The target was a DUF4279 domain-containing protein from Paenibacillus.

Target sequence: MAYFCLFGDEFDPNHVTSILRIEPTNTAYKGDIINKKHRIKETSWTLGTDYEESLDVNHQLIKVVDMIRNKAKEINSIRIEHQLRIKFFIVIRIEEGKTPALYFDSDFIEFANMIHAEIDVDLYANPYNDEKLE

Starting minibinder sequence: GPRPFPIPPRHLVELVEIARADVEAAPEEDLPDQANAVLYILRHMEGLPPLFKAMKAELEAAVASGRGIRETMRRILRAMRKFFELNGIRVQ

Predicted starting complex, target first:
Amino acid sequence: MAYFCLFGDEFDPNHVTSILRIEPTNTAYKGDIINKKHRIKETSWTLGTDYEESLDVNHQLIKVVDMIRNKAKEINSIRIEHQLRIKFFIVIRIEEGKTPALYFDSDFIEFANMIHAEIDVDLYANPYNDEKLE
Amino acid sequence: GPRPFPIPPRHLVELVEIARADVEAAPEEDLPDQANAVLYILRHMEGLPPLFKAMKAELEAAVASGRGIRETMRRILRAMRKFFELNGIRVQ
Repeated sequence: MAYFCLFGDEFDPNHVTSILRIEPTNTAYKGDIINKKHRIKETSWTLGTDYEESLDVNHQLIKVVDMIRNKAKEINSIRIEHQLRIKFFIVIRIEEGKTPALYFDSDFIEFANMIHAEIDVDLYANPYNDEKLE
Repeated sequence: GPRPFPIPPRHLVELVEIARADVEAAPEEDLPDQANAVLYILRHMEGLPPLFKAMKAELEAAVASGRGIRETMRRILRAMRKFFELNGIRVQ
């Protein structure tokens, strides 16, 4: 799974949508109720790939980047105004010891640097079967 | 409604430990509210092993029936903790 995310304490995700002219896949608001003891801790605007049968995380990342590659100026303006953090999240499920390739080409690295984005990769080995979790 | 922000699973471990303590301390009348916190965690994990999708549905059914809510949450939170341990995520 691959996601682009803007997150911080004080901003309006609808404002991000209007400036970028991109519908997010997910938004959350700081302070929204989870239950009587817990509230969402950060506001976020998130753009991931649609529900896809693709197993290649590199293609998922390219799809996300293609939607925003020409919007670096707008992204930076929002980031600076609201002091936001920017991340590309990559979550990989490793099944049966099959490790997918993950690579970042120079164009991606340059774009991520231009918008001050971090890259956050999680690798999870699926247990040999789900019975070990029960 | 909008999907929650995707929280990477390694950042959920603190929420799981808080929920484990809260499940044991919660009076019976508060169990449905406590289940909302466990369901919030499950929304971020149900795409990893397929087991958590089934467990989410099981907790929803327990809440709807009013039976076995605490026991279901205990089993789910134990499974999450084992998942973290198998993936080298330290549980505090």

Every structure and every effect on binding described here came from computation, not from experiment.

## Variant 1: F5W

Phe5, in the binder's N-terminal loop, rested against Cys5 and Ser44 on the target's strands. The predictions suggested that F5W might render the binder less potent than the starting design. The variant could not be placed reliably on the target, but the larger indole ring may have fitted poorly where a phenyl ring had sat. Phe5 was kept.

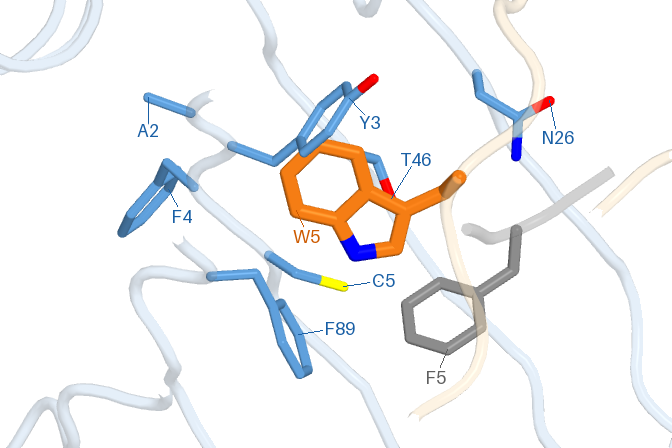
F5W laid onto the earlier pose, with the old side chain gray, the new one orange and target residues, including Tyr3, Cys5 and Thr46, blue. Only one of the repeated predictions is pictured each time, with dashes for its possible hydrogen bonds; the description keeps to bonds found in a majority of the models.

## Variant 2: K82L/I89M

Lys82, in the binder's fourth helix, lay against target Leu133, and Ile89, in the following loop, against target Tyr124. Once K82L/I89M was introduced, binding was expected to decrease relative to the starting design. No dependable pose emerged, so the loss could not be traced to either substitution, although both offered nonpolar side chains to largely nonpolar partners. The pair was dropped.

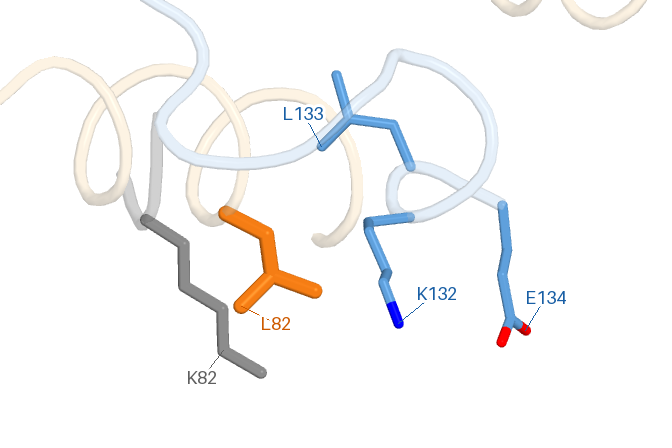
K82L beside target Lys132, Leu133 and Glu134.

## Variant 3: R3P

Arg3, in the binder's N-terminal loop, made a backbone hydrogen bond to target Asn26. With R3P, the binder ended up binding better in the prediction, and this became the best design so far.

Pro3 settled against target Tyr51 in place of that bond. Binder Phe5, Pro6 and Pro9 gained contacts with target Thr46, Phe89 and Asp122, respectively, while binder Arg10 lost its salt bridges to target Asp120 and Asp122. Proline restricts backbone rotation, and a stiffer loop lying closer along the strands may have outweighed the lost charge pairs.

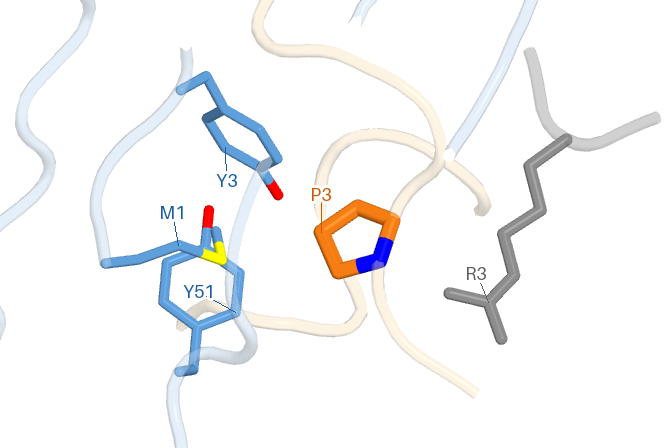
R3P near target Met1, Tyr3 and Tyr51, with the old binder laid onto the new pose.

## Variant 4: D33N

Asp33, in the binder's second helix, nestled against a target loop, hydrogen-bonding through its backbone to Asn35 and through its side chain to the backbone of Lys36. Carrying D33N, the binder formed a far weaker predicted interaction than the best design so far. Its placement was uncertain. Because asparagine nearly matches aspartate in size, the likely loss was the charged carboxylate, a strong hydrogen-bond acceptor well suited to this lysine-bearing loop.

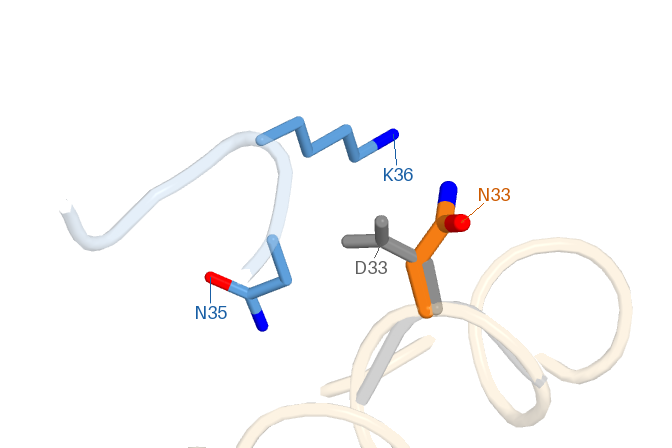
D33N laid onto the earlier pose, beside target Asn35 and Lys36.

## Variant 5: Y40R

Tyr40, also in the binder's second helix, leaned on the target's loop residues Ile34 and Ile40. Y40R appeared in the calculations to render the binder far less potent than the best design so far. No clear binding mode was found. An aromatic ring offers isoleucines a broad nonpolar face, which flexible, charged arginine probably could not replace.

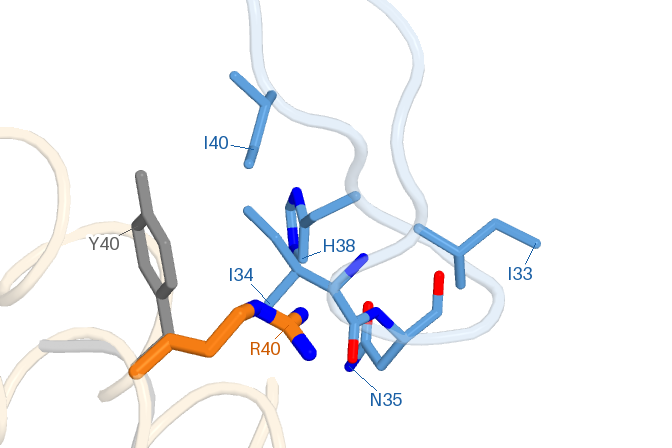
Y40R laid onto the earlier pose, near target Ile34, His38 and Ile40.

## Variant 6: P9H/Y40E

Pro9, at the start of the binder's first helix, touched target Asp122, while binder Tyr40 met the target's Ile34 and Ile40. With P9H/Y40E in place, binding was expected to fall sharply below that of the best design so far. The new contacts could not be established. A charge beside the isoleucines was a plausible cause, as with Y40R, but the histidine may also have contributed.

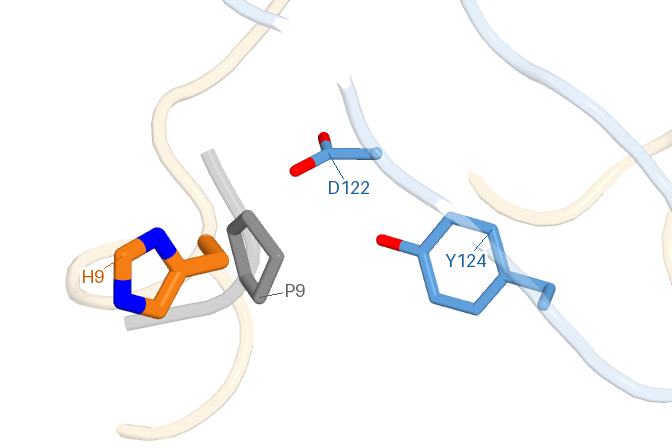
P9H laid onto the earlier pose, beside target Asp122 and Tyr124.

## Variant 7: L48E

Leu48, at the end of the binder's second helix, lay against target Tyr124 and made a backbone hydrogen bond to target Arg93. As for L48E, the binder was predicted to bind worse than the best design so far.

The pose shifted, and Glu48 found no lasting partner. Binder Pro9 reached target Val91 and binder Arg10 regained its salt bridge to target Asp120, but the binder's Phe5, Pro6 and Asn87 lost their respective contacts with target Thr46, Phe89 and Ala125. The cost of stripping water from a carboxylate probably kept it out of the leucine's place.

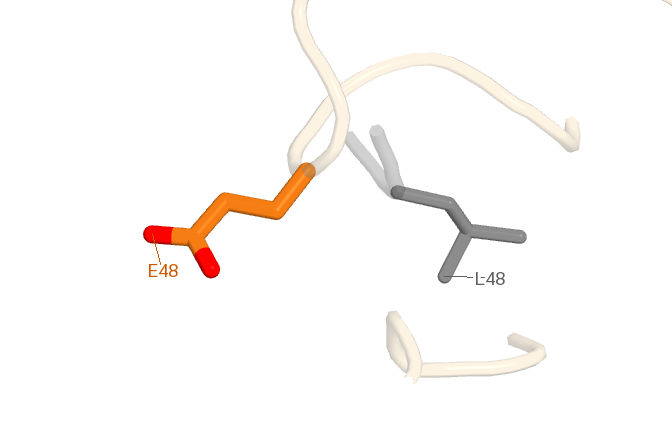
L48E, with the old binder laid onto the new pose and no target residue near enough to draw.

## Variant 8: L48D

L48D put a shorter acid at the same binder position, where leucine met target Tyr124 and Arg93. Carrying it, the binder formed a modelled interaction far weaker than that of the best design so far, and had no well-defined pose. Both acids thus pointed to a need for nonpolar surface here. Aspartate, which holds its charge nearer the backbone and suits helices poorly, may have been harder still to accommodate.

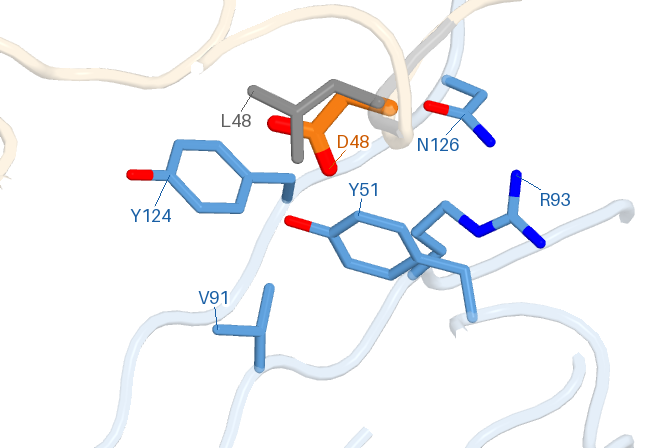
L48D laid onto the earlier pose, near target Val91, Arg93 and Tyr124.

## Variant 9: P6Y/K82D

Pro6, in the binder's N-terminal loop, contacted the rings of target Tyr3 and Phe89, and binder Lys82 contacted target Leu133. P6Y/K82D was predicted to render the binder far less potent than the best design so far. The complex could not be modelled with confidence. Tyrosine may have crowded the aromatic site, or aspartate may have lacked lysine's nonpolar reach; the two effects were not separated.

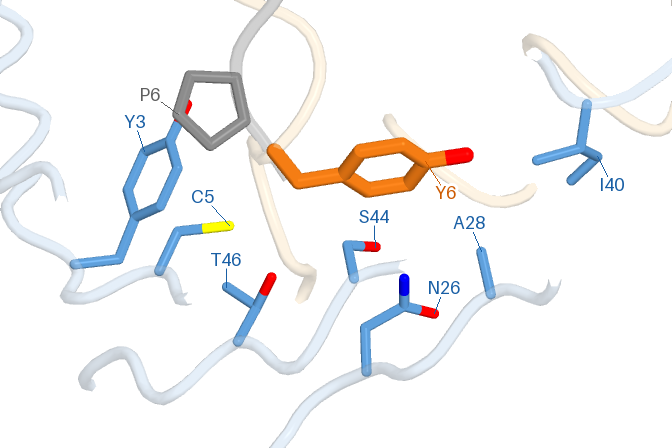
P6Y among target residues including Tyr3, Cys5, Ser44 and Thr46.

## Variant 10: I76N

Ile76, in the binder's fourth helix, had no persistent contact with the target. Once I76N was made, binding was expected to decrease relative to the best design so far. The pose was unreliable, and contacts did not explain the result. A polar side chain here might have disturbed packing among the binder's own helices.

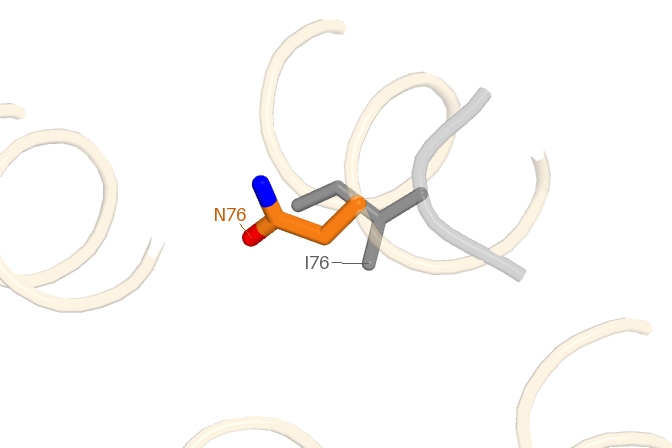
I76N, with no target residue close enough to be shown.

## Variant 11: R78N/A79F

In the same binder helix, Arg78 had no regular target partner, whereas Ala79 sat against target Leu133. With R78N/A79F, the binder ended up with poorer computed binding than the best design so far. No trustworthy pose was obtained. Phenylalanine may have been too large for the space beside that leucine, though asparagine could also have weakened the helix.

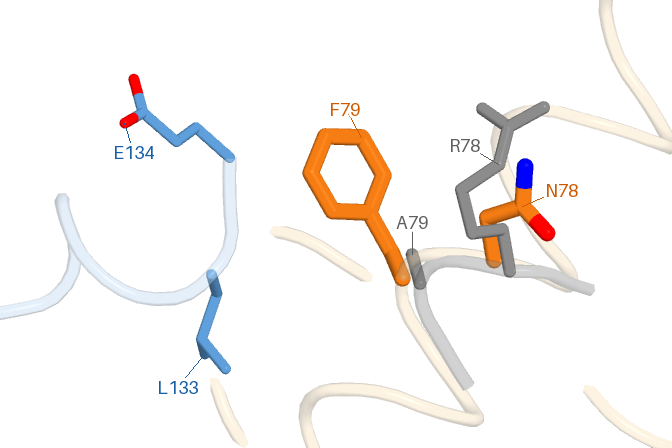
R78N/A79F with target Leu133 and Glu134.

## Variant 12: D33Q

D33Q placed a longer, neutral side chain where binder Asp33 held target Asn35 and Lys36. Carrying it, the binder formed a predicted interaction much weaker than that of the best design so far. Its position on the target remained unresolved. That neither amide could stand in for aspartate strengthened the inference that the negative charge mattered.

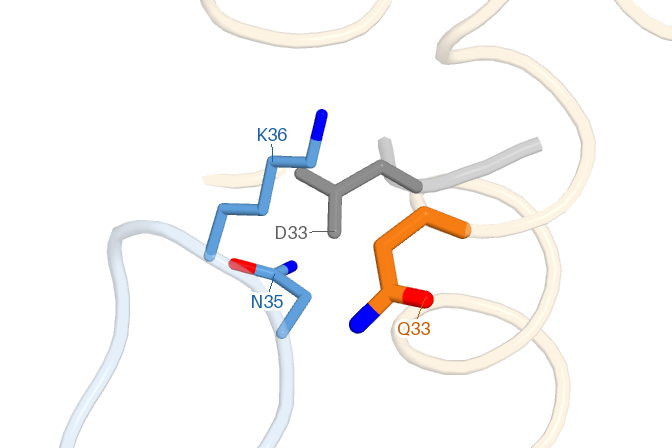
D33Q beside target Asn35 and Lys36.

## Variant 13: D22E/P49H

Asp22, in the binder's first helix, formed a salt bridge with target Lys37 and a hydrogen bond with target His38. Pro49, in the loop after the second helix, only grazed target Asn126. According to the calculations, D22E/P49H might render the binder far more potent, and both substitutions joined R3P in the best design so far.

Glu22 gave up the salt bridge but kept the hydrogen bond and also lay against His38, while His49 reached target Leu133. The binder's Phe52 met Leu133 too, its Arg75 paired with target Glu134, and its Lys82 hydrogen-bonded to the backbone of target Lys132, although its Leu51 left target Asp130. A fuller grip on the target's C-terminal end and on His38 probably underlay the gain, but neither substitution could be credited alone.

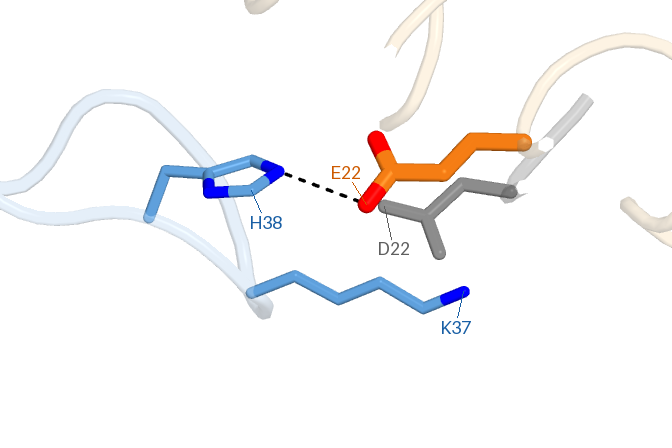
D22E beside target Lys37 and His38.

## Variant 14: L48V

In the updated binder, Leu48 still rested on target Tyr124. Once L48V was considered, binding was expected to decrease relative to the best design so far. Val48 kept that contact and made a backbone hydrogen bond to target Arg93, but binder Phe52 and Arg75 parted from target Leu133 and Glu134. The shorter, beta-branched side chain may have altered the seating of the neighboring helices, suggesting that shape mattered here as well as nonpolar character.

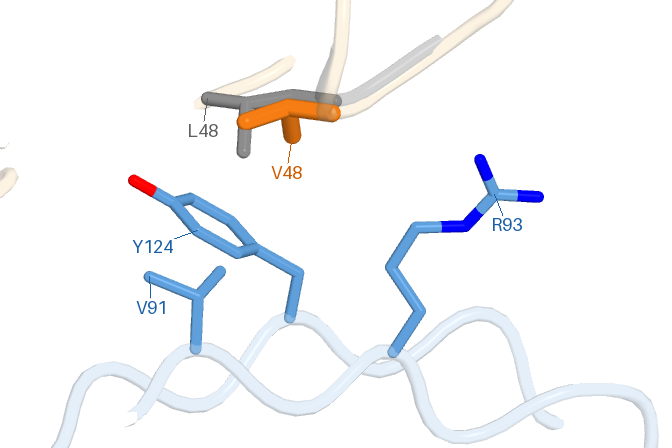
L48V with target Val91, Arg93 and Tyr124.

## Variant 15: L86V

Leu86, in the binder's fourth helix, lightly brushed target Ala125, Glu131 and Leu133. As for L86V, modelled binding ended up worse than for the best design so far. Val86 came against Glu131, while binder Lys82 lost its hydrogen bond to the backbone of target Lys132. Valine is less favorable in helices than leucine and may have unsettled the preceding turn.

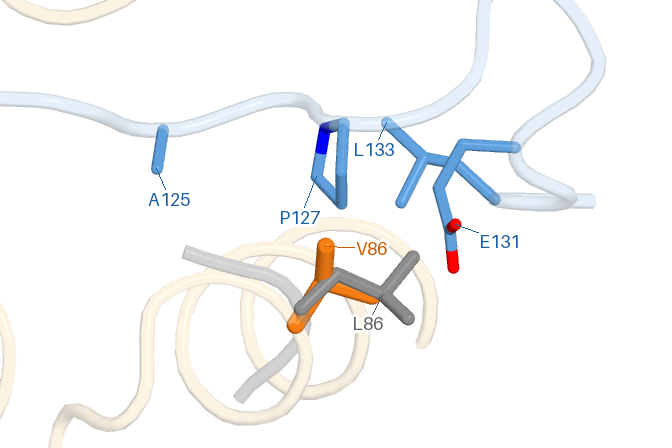
L86V among target Ala125, Pro127, Glu131 and Leu133.

## Variant 16: P9G

Binder Pro9 now lay against both Asp122 and Tyr124 on a target strand. Carrying P9G, the binder formed a stronger predicted interaction, and the substitution was added to the best design so far.

Gly9 made backbone hydrogen bonds to both residues. The binder's Phe5, Pro8 and Phe84 gained contacts with target Ala28, Phe89 and Tyr124, respectively, while its Tyr40 lost target Ile40. Glycine has the backbone NH that proline lacks and no side chain in the way, which probably let the main chain approach the strand and bond to it.

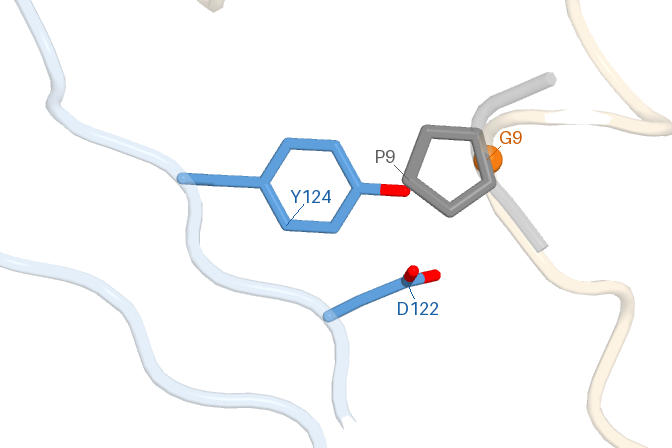
P9G beside target Asp122 and Tyr124.

## Variant 17: N36D

Asn36, in the binder's second helix, made only glancing contact with target Ile34 and Asn35. N36D was computed to leave the binder about as potent as the best design so far, and was not carried forward. Asp36 remained just as peripheral. Binder Asp33 gained a hydrogen bond to target Asn35, while binder Met55 and Arg75 lost hold of target Glu134, changes that may have offset one another.

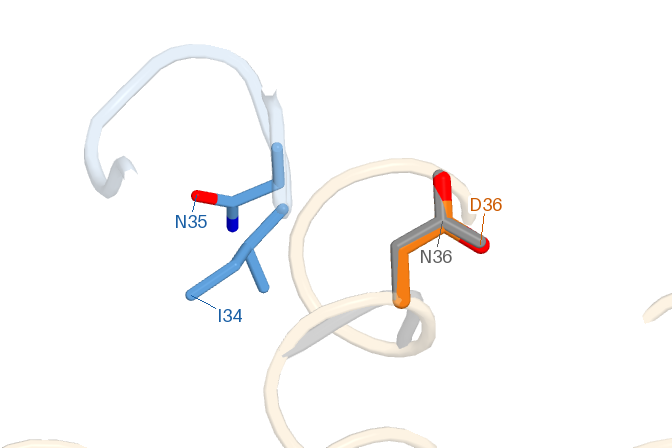
N36D beside target Ile34 and Asn35.

## Variant 18: I7R

Ile7, in the binder's N-terminal loop, scarcely reached target Asp122. Once I7R was introduced, binding was expected to drop far below that of the best design so far. Arg7 only skimmed target Tyr3 and Phe89, while binder Pro6 lost its packing against both and binder Phe5 lost target Ala28. Isoleucine had probably helped hold the loop in the shape its neighbors needed.

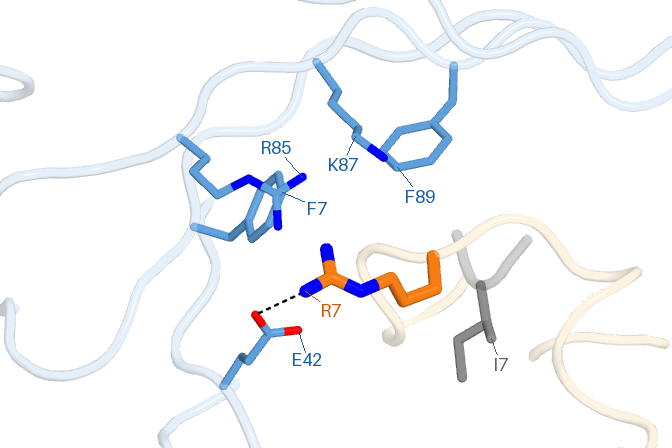
I7R near target Phe7, Glu42, Arg85, Lys87 and Phe89.

## The final design and the target's preferences

The best design overall carried R3P/P9G/D22E/P49H. It was predicted to bind far better than the starting design, with a confidently modelled interface.

Final minibinder sequence: GPPPFPIPGRHLVELVEIARAEVEAAPEEDLPDQANAVLYILRHMEGLHPLFKAMKAELEAAVASGRGIRETMRRILRAMRKFFELNGIRVQ

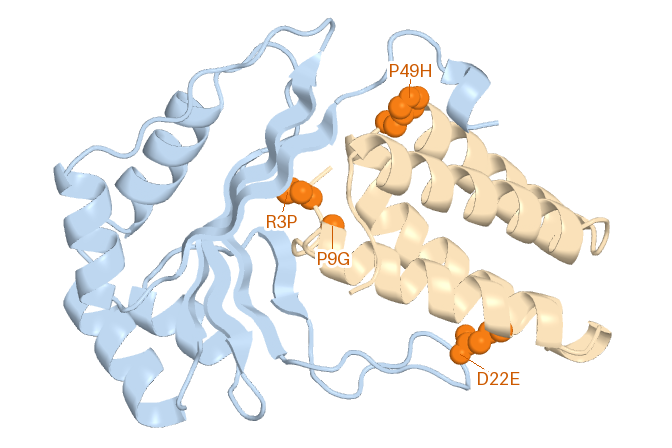
The final complex, with the target pale blue, the binder pale orange and the side chains that differ from the start as orange spheres.

Along the target's strands, the predictions favored a closely fitting binder loop: prolines at positions 3, 6 and 8 against target Tyr3 and Phe89, phenylalanine over tryptophan at 5, and isoleucine over arginine at 7. Glycine at 9 allowed backbone hydrogen bonds to target Asp122 and Tyr124.

At the target loop from Ile34 to His38, they favored aspartate over either amide at binder position 33, and tyrosine at 40 against Ile34. Glutamate at 22, beside target His38, was favored as a pair with histidine at 49, beside target Leu133.

Around target Tyr124 and Leu133, the favored binder surface was largely nonpolar, with Leu48, Ala79, Phe83, Phe84 and Ile89, edged by polar contacts from Arg75, Lys82 and Asn87. The predictions argued against arginine at binder position 40, acids at 48, and shortening Leu48 or Leu86 to valine. They also counseled care with binder residues such as Ile7 and Ile76, which mattered despite having little or no contact with the target.